# Mutations in a minibinder against a phage head-tail adapter protein

A loop tryptophan is the most distinctive residue of this site on the target, a phage head-tail adapter protein from Micrococcales. The site also includes a leucine-rich N-terminus and strands bearing histidine, tyrosine and threonine. All structures and outcomes here were computed predictions, not laboratory measurements.

Target sequence: MLPSLMRQSFTRLRAPLVDDGHDNETQDWSKAQALEISNCLITPGATDEVIANRNGVLIQFTVHAPAGADVQALDRAIYQGVEYEIDGEPERWDTGVLDHTVIYLKKWRG

Starting binder, 86 residues: DLDRIYRKIERMARRKSRMGSLARAIMELIDENRDDREWAEGFLREAEEIVERAREAVERAEDGERLREMIRFFELIIEYLRALLQ

In silico complex, binder last:
Amino acid sequence: MLPSLMRQSFTRLRAPLVDDGHDNETQDWSKAQALEISNCLITPGATDEVIANRNGVLIQFTVHAPAGADVQALDRAIYQGVEYEIDGEPERWDTGVLDHTVIYLKKWRG
Amino acid sequence: DLDRIYRKIERMARRKSRMGSLARAIMELIDENRDDREWAEGFLREAEEIVERAREAVERAEDGERLREMIRFFELIIEYLRALLQ
């Protein structure tokens, strides 16, 4: 898909889930594992429609990743040395043409 | 001319296009790279391939509306890039 455009990367962080023996699973961020997600197109912000549908959450970057990118809503991302949370479930576009994954990166809002 | 084609693409990307944020991202890359002939030639070939594949896929689609929007968008991109490379 569009190799002349898809030339960026970010690091996906995933914390393993740890069972505390009380029917709870929690993320252990001290054991987070990194995976480089390559061949992305990453742009600042998001469209007005996306922002409106997310109740005004400030999206710092929109990532267009390869189809099937190993990213989940509970993961975090490092891009340009800064850590971000992922907003919502990654959007999987599977029309058969130009298939890709859309991921929205957000920062803490105090 | 180039400005008129660019404005058509911009309007299409700003409408509630099914192409969503990808169209906006493509516009930003055009803005950054339009003076790079090698980039424009590469993207033109890729856009032509996308349209060809999308036209084949729409014939088999139960609901091809997203594919048709993709075709319209990339046809404008192709027109823009061809004009740019003249």

Binder helix 2 lay against the target's strands, helix 3 met its N-terminus and V97 loop, and helix 4 also touched that loop. Each trial mutated the best design so far and was compared with it.

## Trial 1: G20I, I26Y and W39N

Binder G20 had no stable target contact, while I26 and W39 touched target L5, and W39 hydrogen-bonded to the target's S4 backbone. With G20I, I26Y and W39N, predicted affinity decreased. Y26 still reached L5, but neither I20 nor N39 engaged the target. Losing the tryptophan was a plausible cause, though it was not isolated.

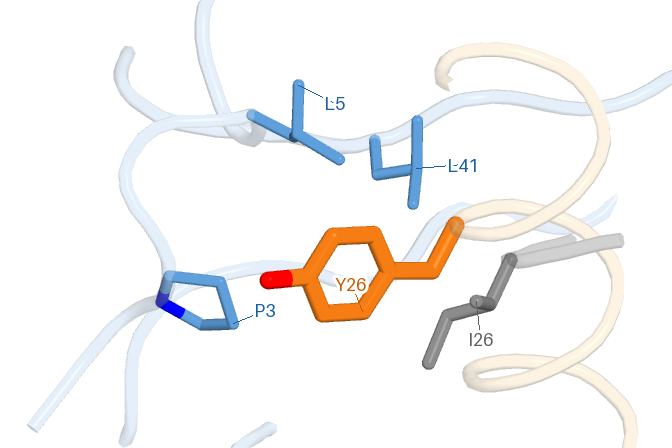
I26Y near target P3, L5 and L41, with the old side chain gray, the new one orange and target residues blue. Throughout, dashed lines are the polar contacts of just the one model drawn; a bond that most other predictions lack is treated as absent in the text.

## Trial 2: L29I and E46D

Binder L29 rested against target L5 and L41, and E46 touched target L2, P3 and S4, hydrogen-bonding to the serine. The L29I/E46D variant was expected to bind about as well as the starting design and was not kept. I29 preserved the leucine's contacts. The shorter D46 packed only against P3 but retained the S4 bonds, which may have sufficed.

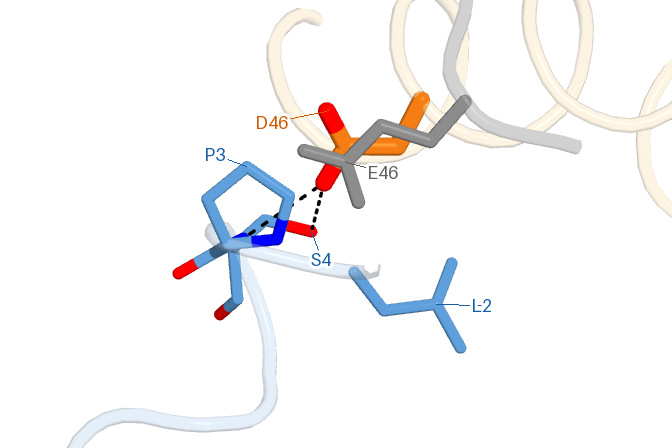
E46D beside target L2, P3 and S4.

## Trial 3: R24K and A54K

Binder R24 hydrogen-bonded to the backbone of target P44 and G45 and touched target A46 and T47, while A54 grazed target V97. The computed verdict on R24K with A54K was a large loss. The binder could not be placed reliably, so no contacts were available to explain the result.

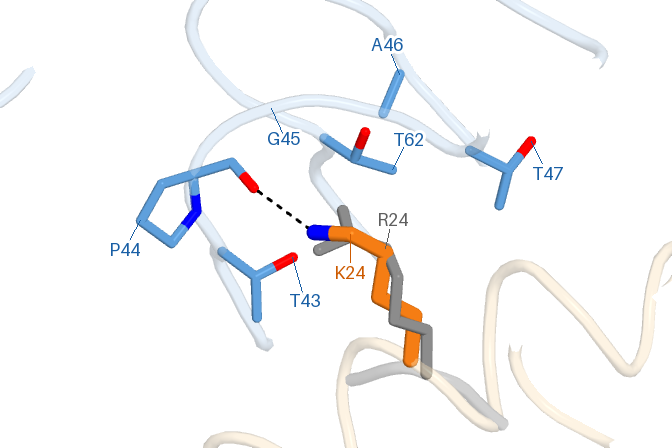
R24K with the target stretch from T43 to T47.

## Trial 4: I50Y

Binder I50 sat against target V97 and L98. With I50Y, modelled binding deteriorated. The tyrosine kept L98 but traded V97 for target M1 and L2. The binder shifted, and its S21 lost a hydrogen bond to target H64, suggesting that the ring was too bulky for this position.

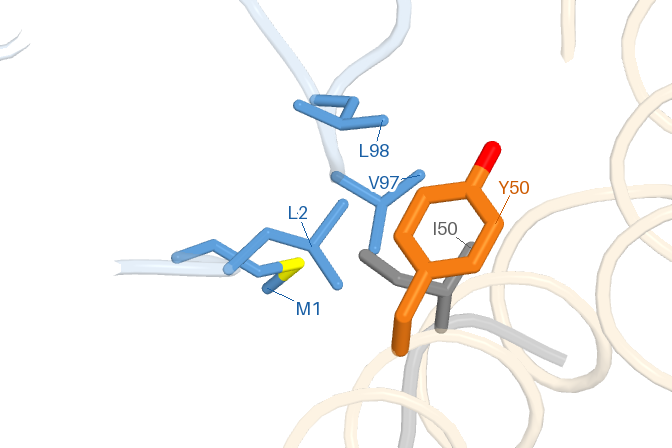
I50Y among target M1, L2, V97 and L98.

## Trial 5: R18L and R53Q

Binder R18 brushed target W93, while R53 touched target V97 and hydrogen-bonded to the G96 backbone. As a result of R18L and R53Q, predicted affinity increased, and both were carried forward. L18 made no persistent contact, and Q53 kept only V97. Two positive charges were removed, but the contacts did not explain the gain.

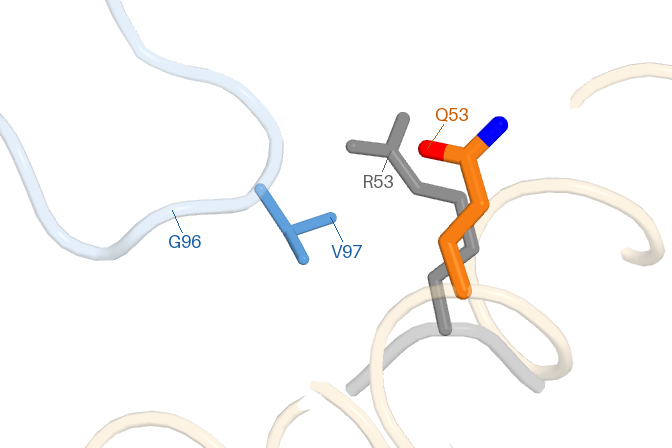
R53Q beside target G96 and V97.

## Trial 6: E28Y

Binder E28, on helix 2, only just reached target T43. The E28Y variant was predicted to bind more tightly than the best design so far and replaced it. Y28 lay against target T43 and P44. Aromatic rings pack well against proline, so the added nonpolar contact probably accounted for the gain.

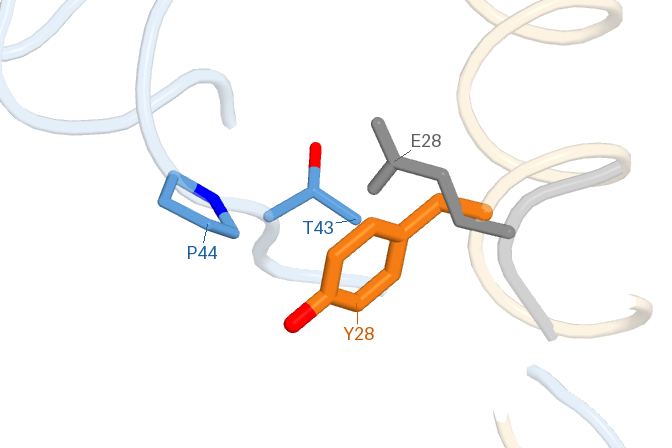
E28Y beside target T43 and P44.

## Trial 7: F43W and R66Q

Binder F43 contacted target L2 and L5, and R66 touched target T95. For F43W with R66Q, the predicted result was a loss. Both new residues kept the same partners, leaving the cause unclear. The larger indole may have fitted the leucines less well, but neither mutation was tested alone.

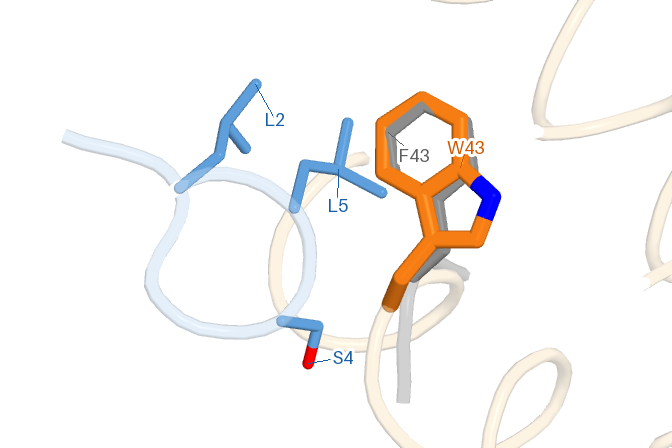
F43W near target L2, S4 and L5.

## Trial 8: L22T and E46D

Binder L22 touched target H64 and L98 and hydrogen-bonded to H64 through its backbone, while E46 held the target's N-terminus. Modelled binding weakened with L22T and E46D. T22 gained a hydrogen bond to target H100 but lost L98 and the backbone bond. D46 kept its bonds to target S4 and had been tolerated in trial 2, making L22T the likelier cause.

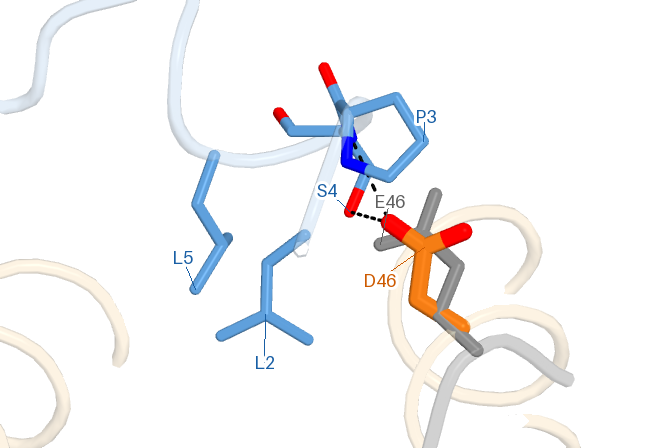
E46D with target L2, P3, S4 and L5.

## Trial 9: L22P and R24Y

Binder L22 lay against target H64 and L98, and R24 by now touched only target T47. Following L22P and R24Y, predicted affinity fell sharply. Y24 kept T47, but P22 touched only target M1, and binder S21 lost its bond to H64. Proline lacks a backbone amide hydrogen and may have distorted this part of helix 2.

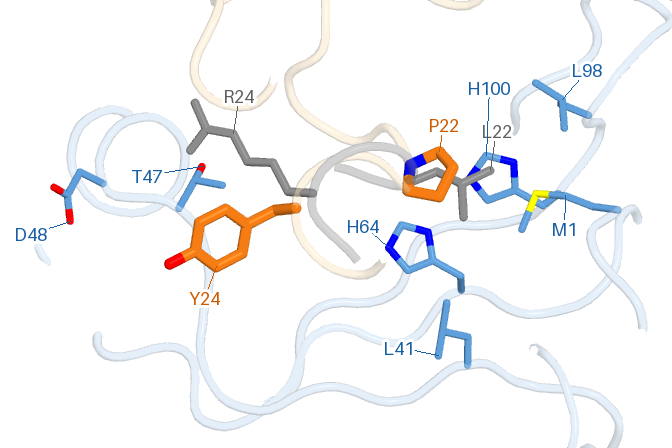
L22P and R24Y with target residues including M1, T47, H64 and L98.

## Trial 10: K16N, L22S and R24N

Binder K16, in a loop, touched target E49, while L22 met target H64 and L98, and R24 met target T47. The K16N/L22S/R24N variant was expected to bind far less tightly than the best design so far. N16 hydrogen-bonded to E49, N24 kept T47, and S22 bonded to target H64 and H100. These polar contacts apparently could not replace the leucine's packing, although the mutations were not separated.

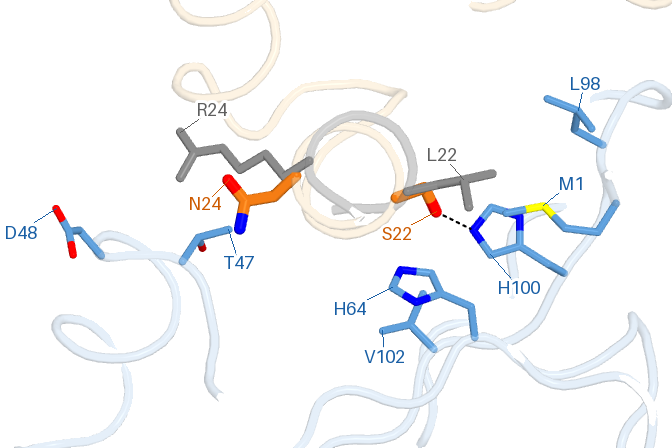
L22S and R24N with target residues including T47, H64, L98 and H100.

## Trial 11: A57K

Binder A57, on helix 3, made marginal contact with target V97. The computed verdict on A57K was neutral, and alanine stayed. K57 touched V97 and hydrogen-bonded to the target's G96 backbone, but the cost of ordering a flexible lysine may have offset those contacts.

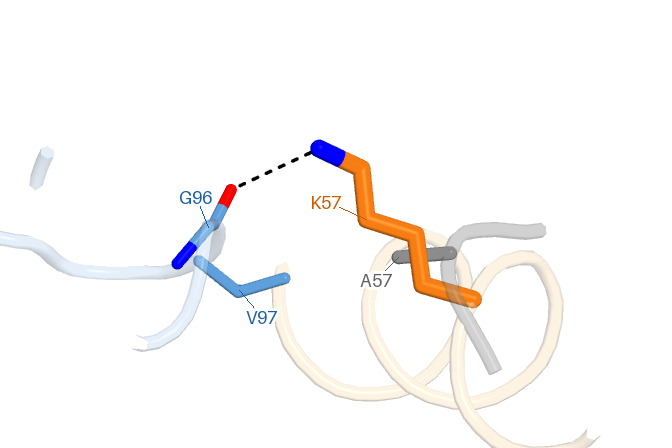
A57K beside target G96 and V97.

## Trial 12: I26D, Y28L and I50W

Binder I26 touched target L5, Y28 covered target T43 and P44, and I50 met target V97 and L98. With I26D, Y28L and I50W, modelled binding deteriorated severely. No dependable binding arrangement emerged. A charge beside L5, the missing ring at 28 and excess bulk at 50 could each have contributed.

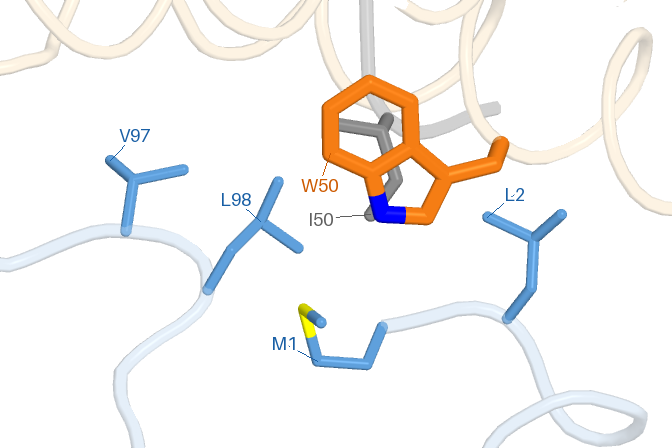
I50W with target M1, L2, V97 and L98.

## Trial 13: M19I

Binder M19 lightly touched target L98. After M19I, predicted affinity held, and methionine was retained. I19 had no stable target contact, suggesting that the original contact had contributed little.

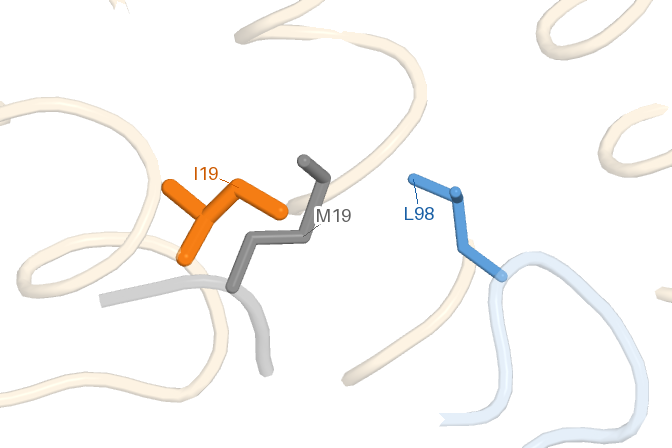
M19I near target L98.

## Trial 14: M12V and S21T

Binder M12, on helix 1, had no lasting target contact, while S21 hydrogen-bonded to target H64 through its backbone and side chain. The M12V/S21T variant was predicted to bind more tightly and became the best design so far. T21 exchanged H64 for a hydrogen bond and packing with target Y104. Binder L18 gained target E91 and V102, and M19 gained target W93. Because V12 stayed off the interface, the threonine was the likelier contributor, though this was not isolated.

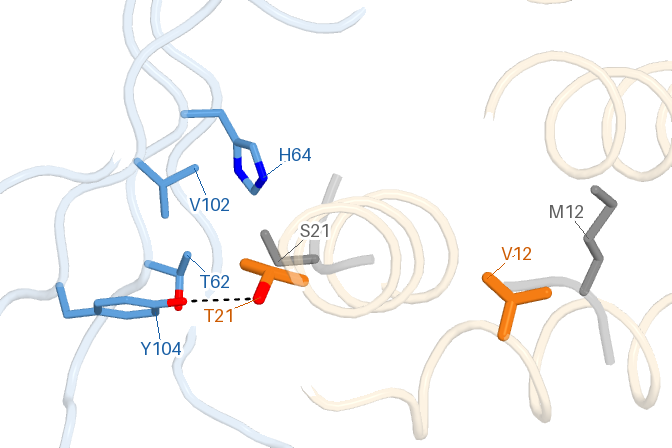
S21T and M12V with target T62, H64, V102 and Y104.

## Trial 15: I26R, Y28H and F43I

Binder I26 now only grazed target L5, Y28 lay on target T43 and P44, and F43 met target L2 and L5. The predicted result of I26R, Y28H and F43I was a large loss. The binder's placement became uncertain. Adding charge and shrinking side chains along a largely nonpolar surface was a possible reason.

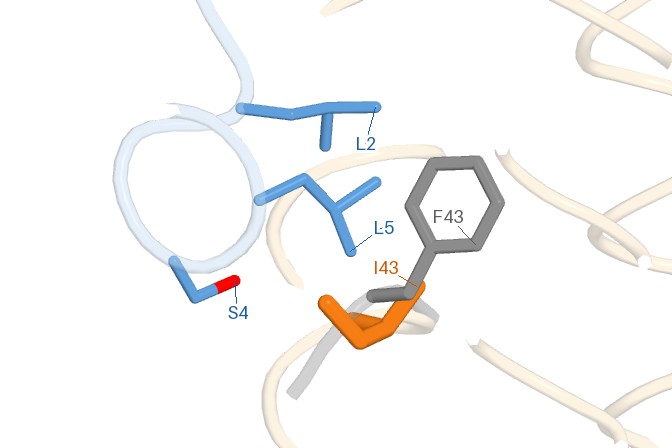
F43I with target L2, S4 and L5.

## Trial 16: A57K

Binder A57 still scarcely reached target V97 in the design carrying V12 and T21. With A57K, modelled binding held steady, and the mutation was not kept. K57 touched target G96 and V97 without a hydrogen bond, suggesting again that contact here added little.

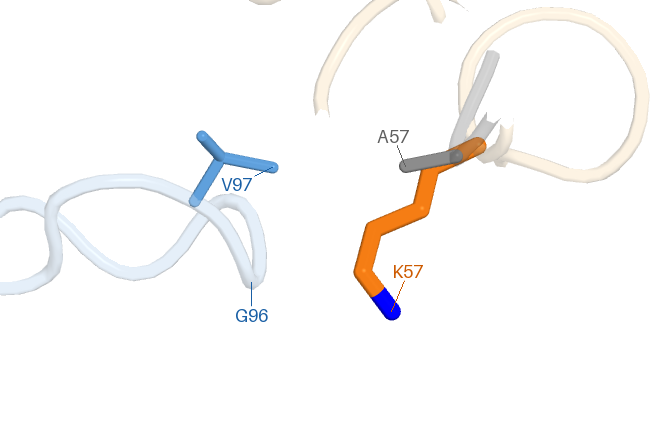
A57K near target G96 and V97.

## Trial 17: Y28F, W39T and Q53E

Binder Y28 contacted target T43 and P44, W39 touched target L5, and Q53 touched target V97. As a result of Y28F, W39T and Q53E, predicted affinity dropped steeply. F28 and E53 kept their partners, whereas T39 left L5 and hydrogen-bonded to target R7. Binder T21 also lost its packing against target Y104. Removing the tryptophan was again a plausible cause, but the other mutations could not be excluded.

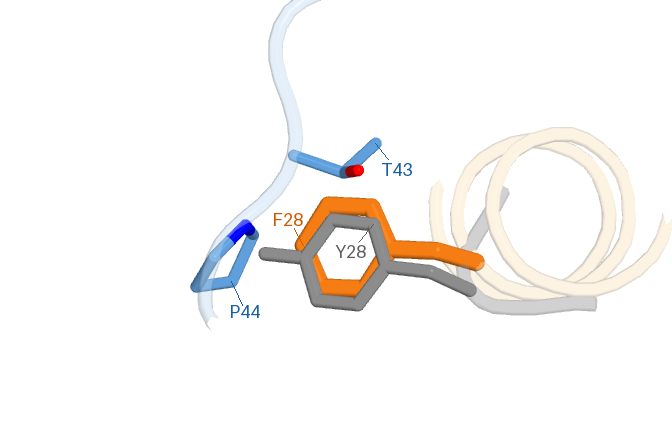
Y28F beside target T43 and P44.

## Trial 18: A57K and R72E

Binder A57 brushed target V97, and R72, on helix 4, had no stable target contact. The A57K/R72E variant was expected to bind about as well as the best design so far and was set aside. K57 touched target G96 and V97, while E72 stayed off the interface. Binder I26 regained target L5 and R66 lost a salt bridge to target D94, changes that may have balanced.

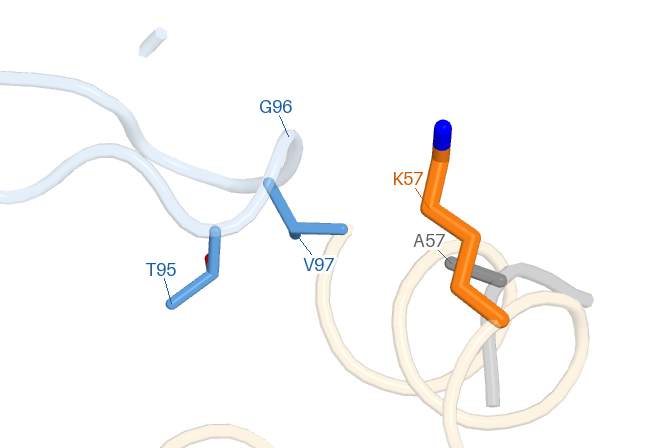
A57K with target T95, G96 and V97.

## Trial 19: L18K, A25S and R66L

Binder L18 touched target E91, W93 and V102, and A25 touched target T43. Binder R66 met target T95 and formed a salt bridge with target D94. The computed verdict on L18K, A25S and R66L was a gain, and all were kept. S25 hydrogen-bonded to target T43 and H64 and touched target L41. K18 retained only W93, which binder L66 and L22 now also contacted. Both the added hydroxyl and the nonpolar packing around W93 may have helped, but their shares were unresolved.

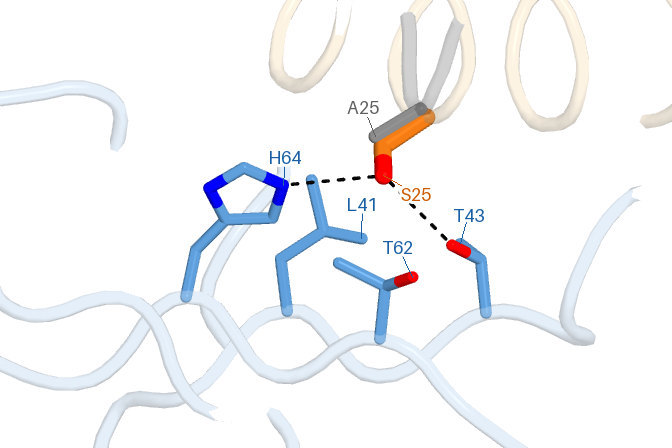
A25S among target L41, T43, T62 and H64.

## The final design

The best design overall came from trial 19 and carried M12V, R18K, S21T, A25S, E28Y, R53Q and R66L relative to the start. It was predicted to bind far better than the starting design, with a confidently modelled interface.

Final sequence: DLDRIYRKIERVARRKSKMGTLARSIMYLIDENRDDREWAEGFLREAEEIVEQAREAVERAEDGELLREMIRFFELIIEYLRALLQ

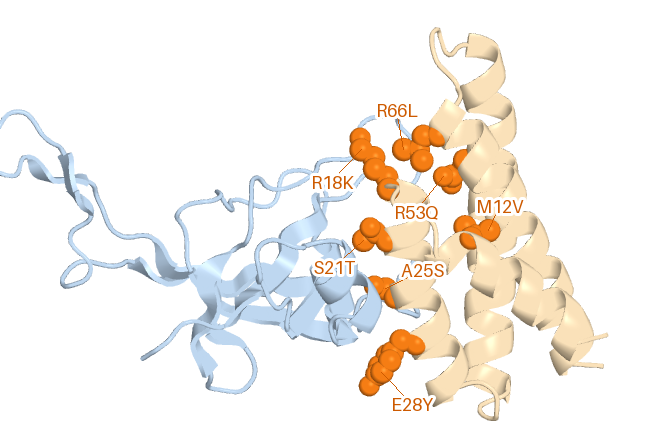
The final complex, with the target pale blue, the binder pale orange and side chains that differ from the start as orange spheres.

## What this target wants from a binder

Along the target's strands, the predictions favored small hydroxyl side chains among larger packing residues. Binder T21 bonded to target Y104, and S25 to target T43 and H64, although both arrived with other mutations. Binder L22 lay against target H64 and W93. Tyrosine at 28, over target T43 and P44, gave the only gain traced to a single mutation.

Elsewhere, the predictions favored mostly nonpolar coverage. Binder I26, L29, W39 and F43 surrounded target L5, while I50, L66, L67, M70 and F74 covered the target loop from W93 to L98. An acidic residue at binder position 46 supplied hydrogen bonds to target S4.

The predictions disfavored large aromatics at binder position 50, most directly tyrosine. Variants that replaced binder L22, R24, I26, W39 or F43 also fared worse, though always in combinations. Extra polar contacts were not enough in themselves: lysine at 57 brought no predicted benefit, and variants that traded nonpolar packing for hydrogen bonds at 22 or 39 lost predicted affinity.